The target is a DUF982 domain-containing protein from Alphaproteobacteria.

Target sequence: MRKLPKPTEQELREGPQAVSFLIANGNARQSCILQTSFPTKVQAQRYLLTNWPAVEKMARDALATGAVEDGQIKLVMP

Starting antibody Fv, numbered sequentially along each chain: VH: QITLKESGPTLVKPTQTLTLTCTFSGFSLSTSLVAISWIRQPPGKALEWLASIDWRDTKYYNPSLKSRLTVTKDTSKNQVVLTMTNMDPVDTATYYCARLGLNAMDYWGQGTLVTVSS VL: DIQMTQSPSSLSTSVGDRVTITCRASQDIITFLAWYQQKPGKAPKLLIYDASWLQSGVASRFSGSGSGTDFTFTISSLQPEDVATYFCQQKKFNPLTFGQGTKLEIK

Structure prediction before any mutation:
Amino acid sequence: MRKLPKPTEQELREGPQAVSFLIANGNARQSCILQTSFPTKVQAQRYLLTNWPAVEKMARDALATGAVEDGQIKLVMP
Amino acid sequence: QITLKESGPTLVKPTQTLTLTCTFSGFSLSTSLVAISWIRQPPGKALEWLASIDWRDTKYYNPSLKSRLTVTKDTSKNQVVLTMTNMDPVDTATYYCARLGLNAMDYWGQGTLVTVSS
Amino acid sequence: DIQMTQSPSSLSTSVGDRVTITCRASQDIITFLAWYQQKPGKAPKLLIYDASWLQSGVASRFSGSGSGTDFTFTISSLQPEDVATYFCQQKKFNPLTFGQGTKLEIK
Repeated sequence: MRKLPKPTEQELREGPQAVSFLIANGNARQSCILQTSFPTKVQAQRYLLTNWPAVEKMARDALATGAVEDGQIKLVMP
Repeated sequence: QITLKESGPTLVKPTQTLTLTCTFSGFSLSTSLVAISWIRQPPGKALEWLASIDWRDTKYYNPSLKSRLTVTKDTSKNQVVLTMTNMDPVDTATYYCARLGLNAMDYWGQGTLVTVSS
Repeated sequence: DIQMTQSPSSLSTSVGDRVTITCRASQDIITFLAWYQQKPGKAPKLLIYDASWLQSGVASRFSGSGSGTDFTFTISSLQPEDVATYFCQQKKFNPLTFGQGTKLEIK
């Protein structure tokens, strides 16, 4: 069985990992952050990649309603 | 194991068209949120982004060079091709292809030096 | 276009010293900034992504901090193999732009 990646010191200090990403908004890009429950950045990134259609929809829906906080769309893993 | 490699001519005459191919392995450009970027670096100078092509086949070009650049992909061959028209001696540089992942350009080819002279 | 300005342009220090390099973006790029190391004749190597996150396989003496327009790259204890040019790159805006680089040498 392949072992899960171990958290780095930075990851242990931060706890559950978030992933930053961008979506197109006309000629600009809208900053987004997805809070996950994963202890490592690698796992969180893999979740985002694997579940991109759903995450993009969440980000697009938030953009449409103007749910932007400090210049970012902030999402939580469902 | 992710690798990228640039191939194409190393000497080009002024006004000619440069065609470079990036051949990569260990990932597919048909999967989400991945792009191949072309970057050049004149000897002793800063890196300059040229173009990217992503998994959706969306193409992005540096506006300063857009009229001279074309980027295309062949996902079945794991290749991306850059074409740059009307080459000039100032275009002499090392040309890189790199994978633009979610975070940054995380894997780069070794680069190929293209010299433009008559 | 977003201009990325690095300071200093070159730096000569001793093994074991703490090294600090700064990068300033002409517009707010939040944390969409990466740091690369480039040794002569080689392709750049990604060290730091999202301003502060260490790339897998990169030594822990490297770190980054900052957000918005002002960013800092730090080597906590310089090693002989760290002689290279270091540069930042923003990815929030097209065209993607790189800093001009900081050449690091050991005196």

All structures and outcomes here come from computed predictions, not from measurements.

The first candidate carries VL F32Y in CDR-L1, where phenylalanine rests against the target's strand residues Ser20, Phe21, Leu22 and Ser31. With it, the binder is predicted to grip the target far better, and this becomes the working design. Tyrosine keeps those contacts and hydrogen-bonds to target Ser31 and the Phe21 backbone, while VH Arg56 gains a salt bridge to target Glu56. The added hydroxyl probably anchors a ring that already fits.

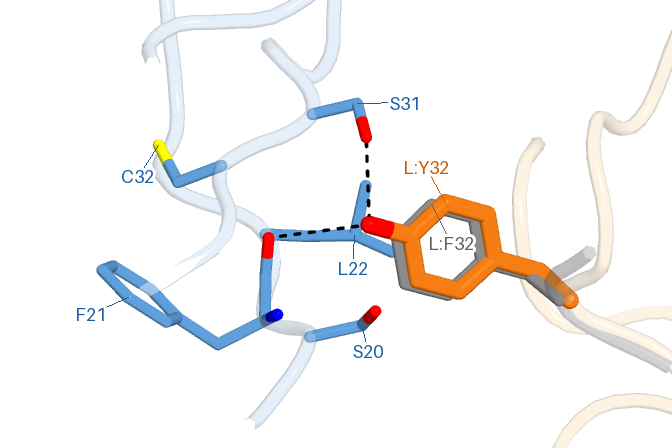
VL F32Y, with the old side chain gray, the new one orange, and target Ser20, Phe21, Leu22 and Ser31 blue. These views use one predicted model apiece and draw its polar contacts as dashes; the text counts only contacts that most of the models share.

VL W53V replaces a CDR-L2 tryptophan lying across the target's helical residues Gln10, Glu11, Glu14 and Lys41. Predicted affinity falls sharply. No reliable pose emerges, but at this stage the interface may depend on the broad ring.

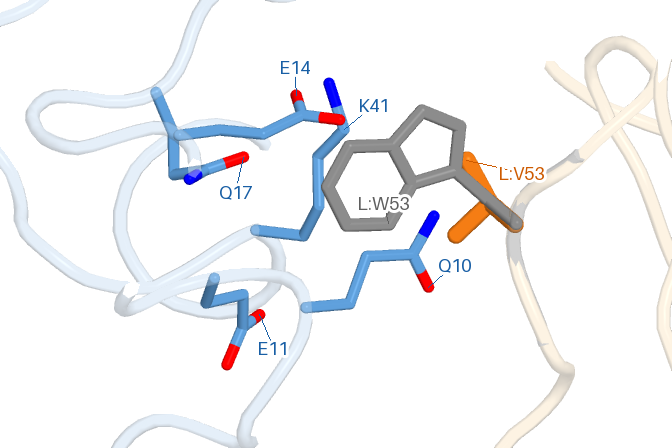
VL W53V overlaid on the earlier pose, near target Gln10, Glu11, Glu14 and Lys41.

VL Y32L/D50N/W53S changes the strand-facing tyrosine, an aspartate grazing target Ser20, and that same tryptophan. Binding is expected to be greatly reduced. The binder cannot be placed with confidence; losing both rings is a plausible cause, though the effects cannot be separated.

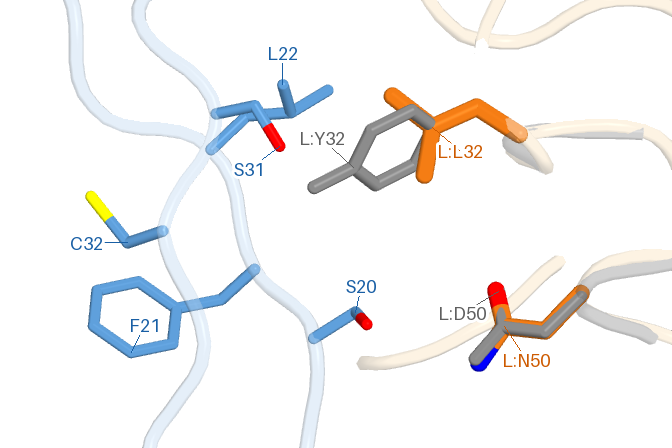
VL Y32L/D50N overlaid on the earlier pose, near target Ser20, Phe21, Leu22 and Ser31.

VL K91H alters a CDR-L3 lysine whose backbone hydrogen-bonds to target Arg29. The binder is now predicted to bind less readily. Histidine only brushes that arginine, and the pose shifts. Despite new packing elsewhere, VH Ser32 and Leu33 leave target Trp52 and the VH Arg56 salt bridge breaks, suggesting that this position influences how both chains sit.

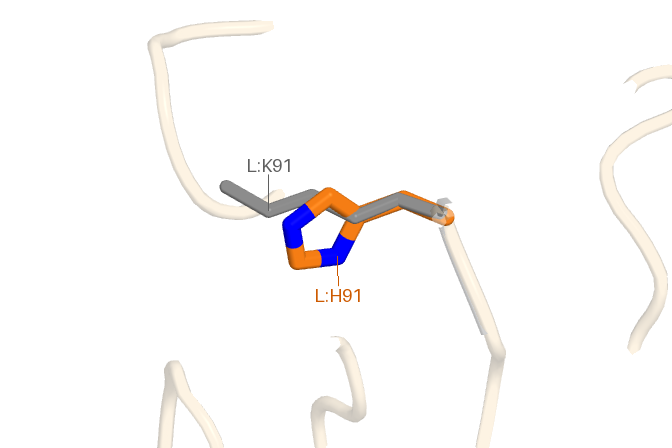
VL K91H, with the old binder overlaid on the new pose.

VH L102M changes a CDR-H3 leucine that sits against target Gln45 and Leu48. In modelled binding, the variant is impaired. Methionine also reaches target Val19 and Leu49, but VH Leu33 loses contact with target Leu48. The longer, more flexible side chain may gain its reach at a neighbor's expense.

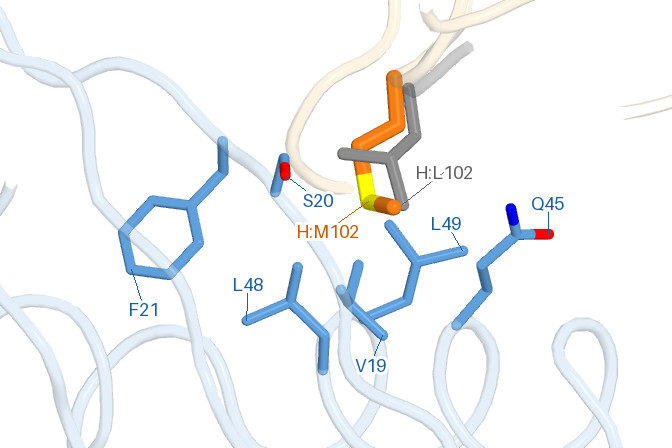
VH L102M beside target Val19, Gln45, Leu48 and Leu49.

VL Y32Q/W53H/K91E replaces the tyrosine on the target's strands, the tryptophan on its helices and the lysine bonded to its Arg29. The predicted grip is far worse. In a shifted pose, glutamine retains only target Ser31, histidine finds no steady partner, and glutamate skims target Leu22 and Arg29. New CDR-L3 backbone bonds to target Asn27 and Arg29 apparently cannot compensate.

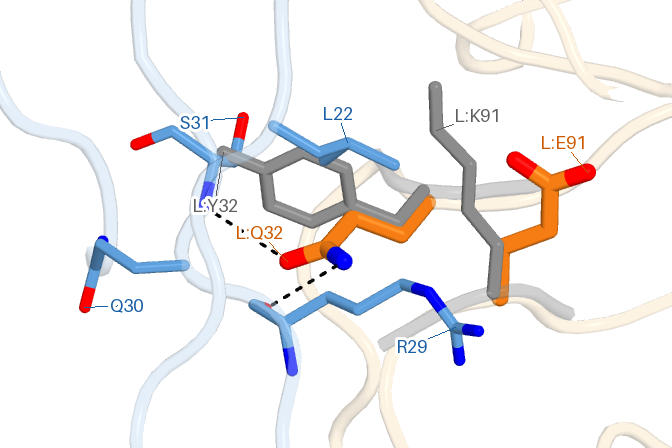
VL Y32Q/K91E near target Leu22, Arg29 and Ser31, with the old binder overlaid on the new pose.

VL S52F changes a CDR-L2 serine whose backbone hydrogen-bonds to target Gln10. Computed affinity falls steeply. The bond disappears, leaving only a glancing contact, perhaps because the rigid ring keeps the loop backbone from approaching closely.

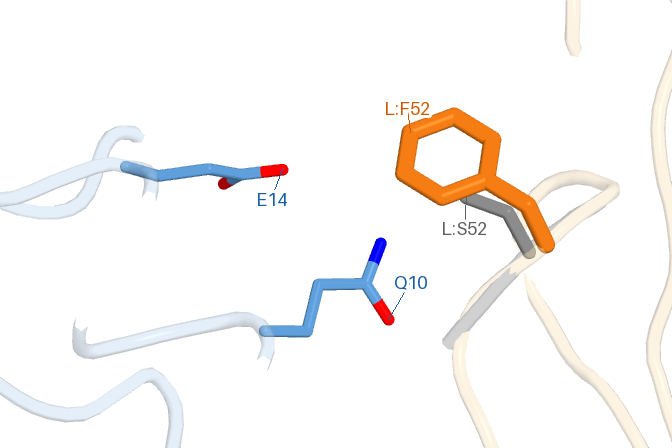
VL S52F beside target Gln10 and Glu14.

VH L33F comes together with VL Y49L/L96H. VH Leu33 nestles against target Leu48, Leu49 and Trp52, framework VL Tyr49 hydrogen-bonds to target Gln45, and VL Leu96 grazes target Arg29. Predicted binding is much reduced. Without a dependable pose, crowding at the helix and loss of the hydrogen bond remain guesses.

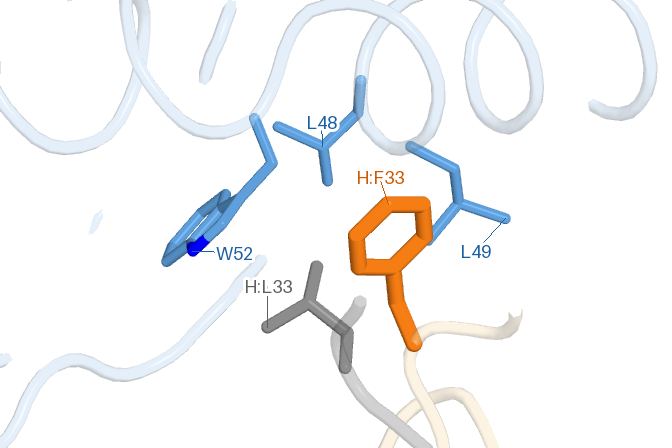
VH L33F overlaid on the earlier pose, near target Leu48, Leu49 and Trp52.

VH S32N with VL Y32W/Y49N alters a CDR-H1 serine touching target Trp52, along with the tyrosines bonded to the target's strands and Gln45. This binder is expected to bind far less readily. Its placement is uncertain, and removing the tyrosine hydroxyls is only one possible cause.

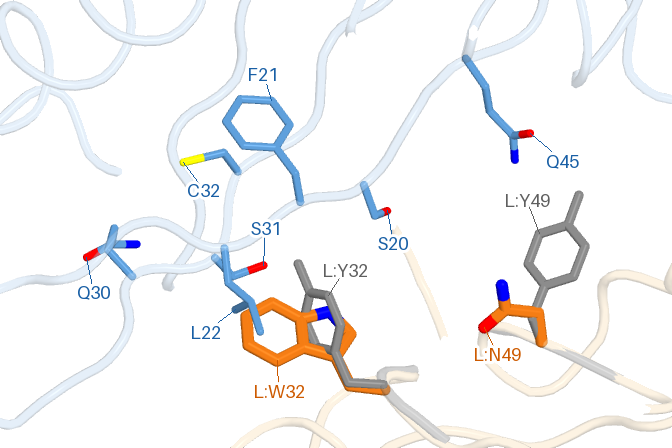
VL Y32W/Y49N overlaid on the earlier pose, near target Phe21, Ser31 and Gln45.

VH S32V changes only that serine against target Trp52. Predicted binding is improved, and the substitution joins the working design. Valine keeps the contact, although VH Leu33 loses target Leu48. A small nonpolar side chain probably suits the tryptophan ring better than a hydroxyl does.

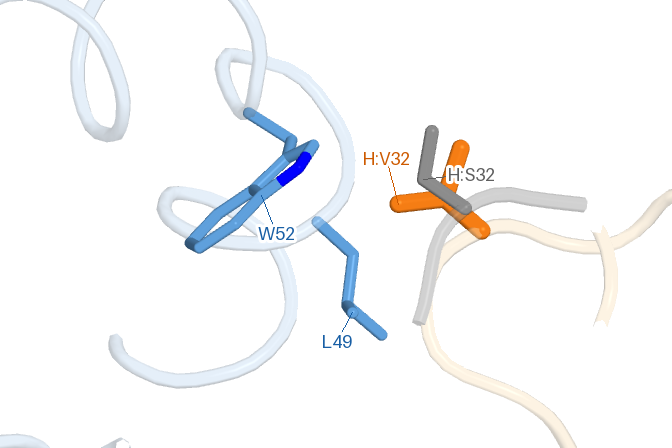
VH S32V beside target Leu49 and Trp52.

VH G101F with VL S52N/F93S replaces a CDR-H3 glycine with no steady target contact, the serine bonded to target Gln10, and a CDR-L3 phenylalanine brushing target Arg29. The modelled grip is far worse. There is no trustworthy pose to show which substitution is responsible.

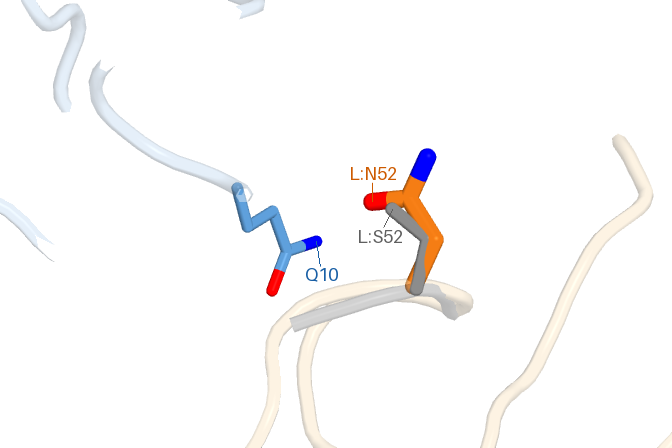
VL S52N overlaid on the earlier pose, near target Gln10.

VL W53S puts serine in place of the tryptophan covering target Gln10, Glu11, Glu14 and Lys41. Predicted affinity drops a long way. The pose is again unresolved, consistent with this working design still relying on the ring's packing.

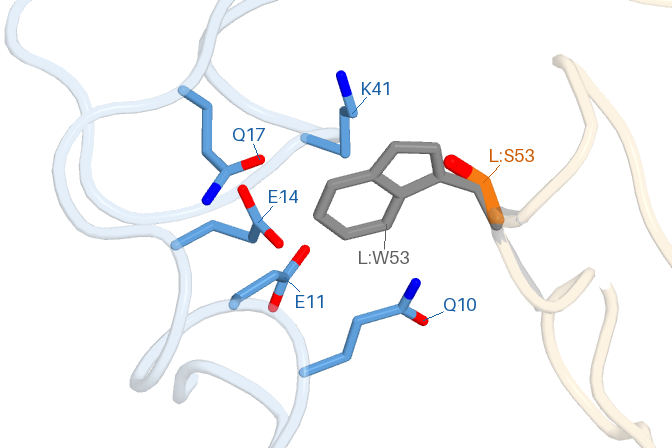
VL W53S overlaid on the earlier pose, near target Gln10, Glu11, Glu14 and Lys41.

VH R56Q exchanges the CDR-H2 arginine paired with target Glu56. Binding is expected to be strongly reduced. No convincing pose results, but neutral glutamine cannot form a salt bridge, so the charge pair likely helps hold VH in place.

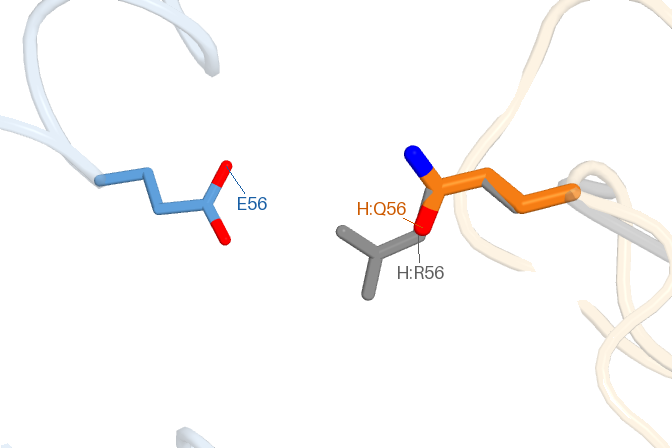
VH R56Q overlaid on the earlier pose, near target Glu56.

VH G101F with VL K91L/F93S changes the glycine that lacks a steady partner, the lysine bonded to target Arg29 and the phenylalanine grazing it. The binder is predicted to bind more readily, and all three enter the working design. VH Phe101 meets target Leu49, VL Leu91 preserves the backbone bond, and VL Ser93 makes no lasting contact. VH Leu33 regains target Leu48 as VH Leu102 loses it, and VH Asn103 moves its hydrogen bond from target Gln45 to the Ser20 backbone.

Added hydrophobic packing may help, but no substitution can take sole credit. The earlier candidate sharing VH G101F and VL F93S may have suffered from carrying VL S52N, lacking VL K91L, or both.

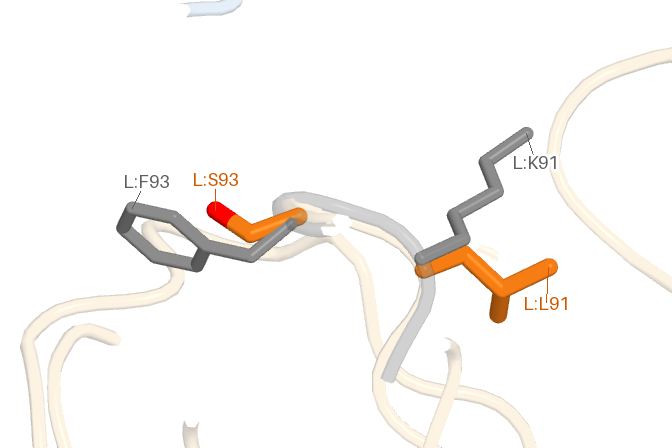
VL K91L/F93S, with no target residue close enough to be drawn.

VH L33Y replaces the CDR-H1 leucine against target Leu48, Leu49 and Trp52. Computed binding is impaired. Tyrosine keeps target Trp52, reaches Phe21 and hydrogen-bonds to the Leu22 backbone, but leaves the helical leucines. Their nonpolar packing seems worth more than the new bond.

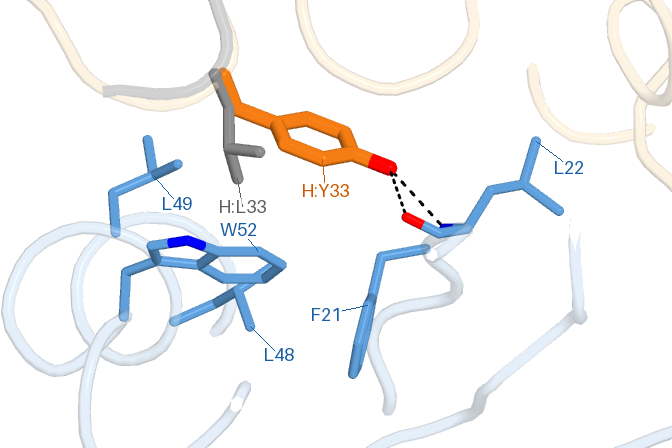
VH L33Y among target Phe21, Leu22, Leu48, Leu49 and Trp52.

VH L102V with VL I30P/Y49F changes a leucine against target Gln45, a CDR-L1 isoleucine against target Gln72, and a tyrosine now just skimming target Lys41 and Gln45. The predicted grip is much worse. With no reliable pose, the cause is unclear, though valine has less reach and proline could distort its loop.

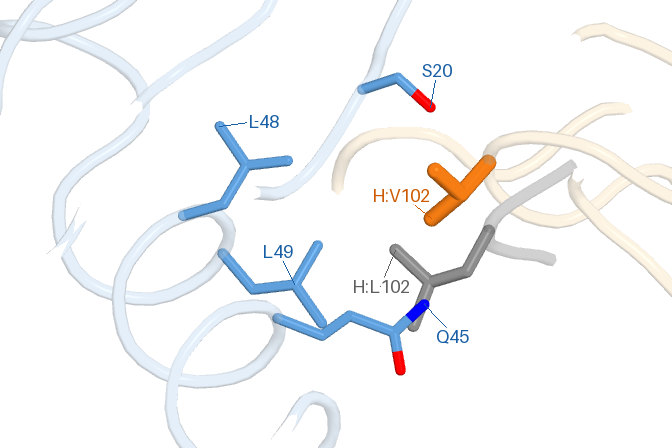
VH L102V overlaid on the earlier pose, near target Ser20, Gln45, Leu48 and Leu49.

VL W53V recurs in the current working design, where tryptophan still covers target Gln10, Glu11, Glu14 and Lys41. Predicted affinity stays about where it was, and the substitution is not kept. Valine touches only target Lys41, VL Leu54 loses its backbone bond to target Gln10, and VL Tyr49 regains its bond to target Gln45. The substitutions adopted since valine was first tried may have made the ring less necessary.

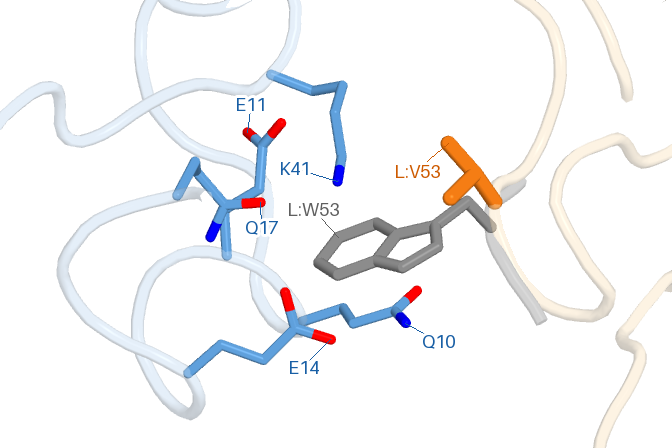
VL W53V beside target Gln10, Glu11, Glu14 and Lys41.

VL S52R replaces the serine whose backbone bonds to target Gln10. Binding is predicted to be roughly maintained, and the working design stays as it is. Arginine keeps the bond and adds a salt bridge to target Glu14, whose benefit may be offset by the cost of ordering and desolvating a long side chain. Size alone therefore seems not to explain the phenylalanine result here.

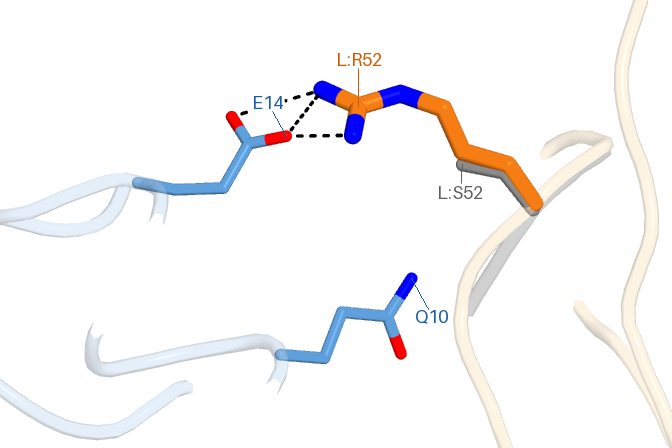
VL S52R beside target Gln10 and Glu14.

The best design overall carries VH S32V/G101F and VL F32Y/K91L/F93S. It has a confidently modelled interface and is predicted to bind far better than the start.

Its sequence: VH: QITLKESGPTLVKPTQTLTLTCTFSGFSLSTVLVAISWIRQPPGKALEWLASIDWRDTKYYNPSLKSRLTVTKDTSKNQVVLTMTNMDPVDTATYYCARLFLNAMDYWGQGTLVTVSS VL: DIQMTQSPSSLSTSVGDRVTITCRASQDIITYLAWYQQKPGKAPKLLIYDASWLQSGVASRFSGSGSGTDFTFTISSLQPEDVATYFCQQLKSNPLTFGQGTKLEIK

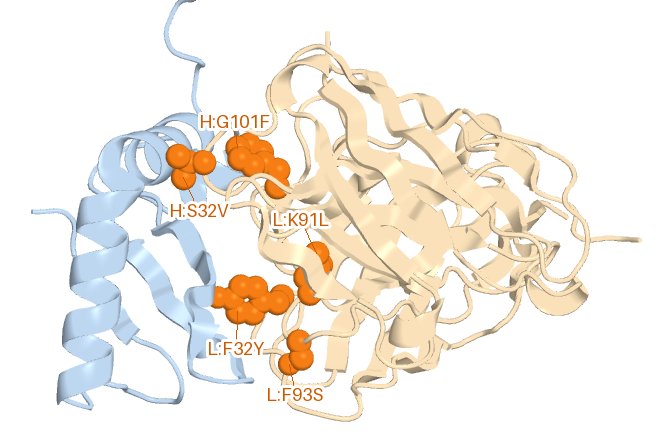
The final complex, with the target pale blue, the binder pale orange and side chains that differ from the start as orange spheres.

On the target's strands, the predictions favor tyrosine at VL 32, which combines ring packing with hydrogen bonds. On its helical patch of Leu48, Leu49 and Trp52, they favor nonpolar side chains: valine at VH 32, leucine at VH 33 and, as part of a joint change, phenylalanine at VH 101. Nearby, they prefer leucine at VH 102 against target Gln45 and a positive arginine at VH 56 opposite target Glu56.

They also favor side chains that preserve backbone bonds: serine or arginine at VL 52 for target Gln10, and leucine or lysine at VL 91 for target Arg29. Tryptophan is the safest choice at VL 53, since valine is tolerated only in the final background. The predictions argue against phenylalanine at VL 52, histidine at VL 91 and glutamine at VH 56, and also against tyrosine at VH 33 and methionine at VH 102, which gain new contacts while disturbing existing ones.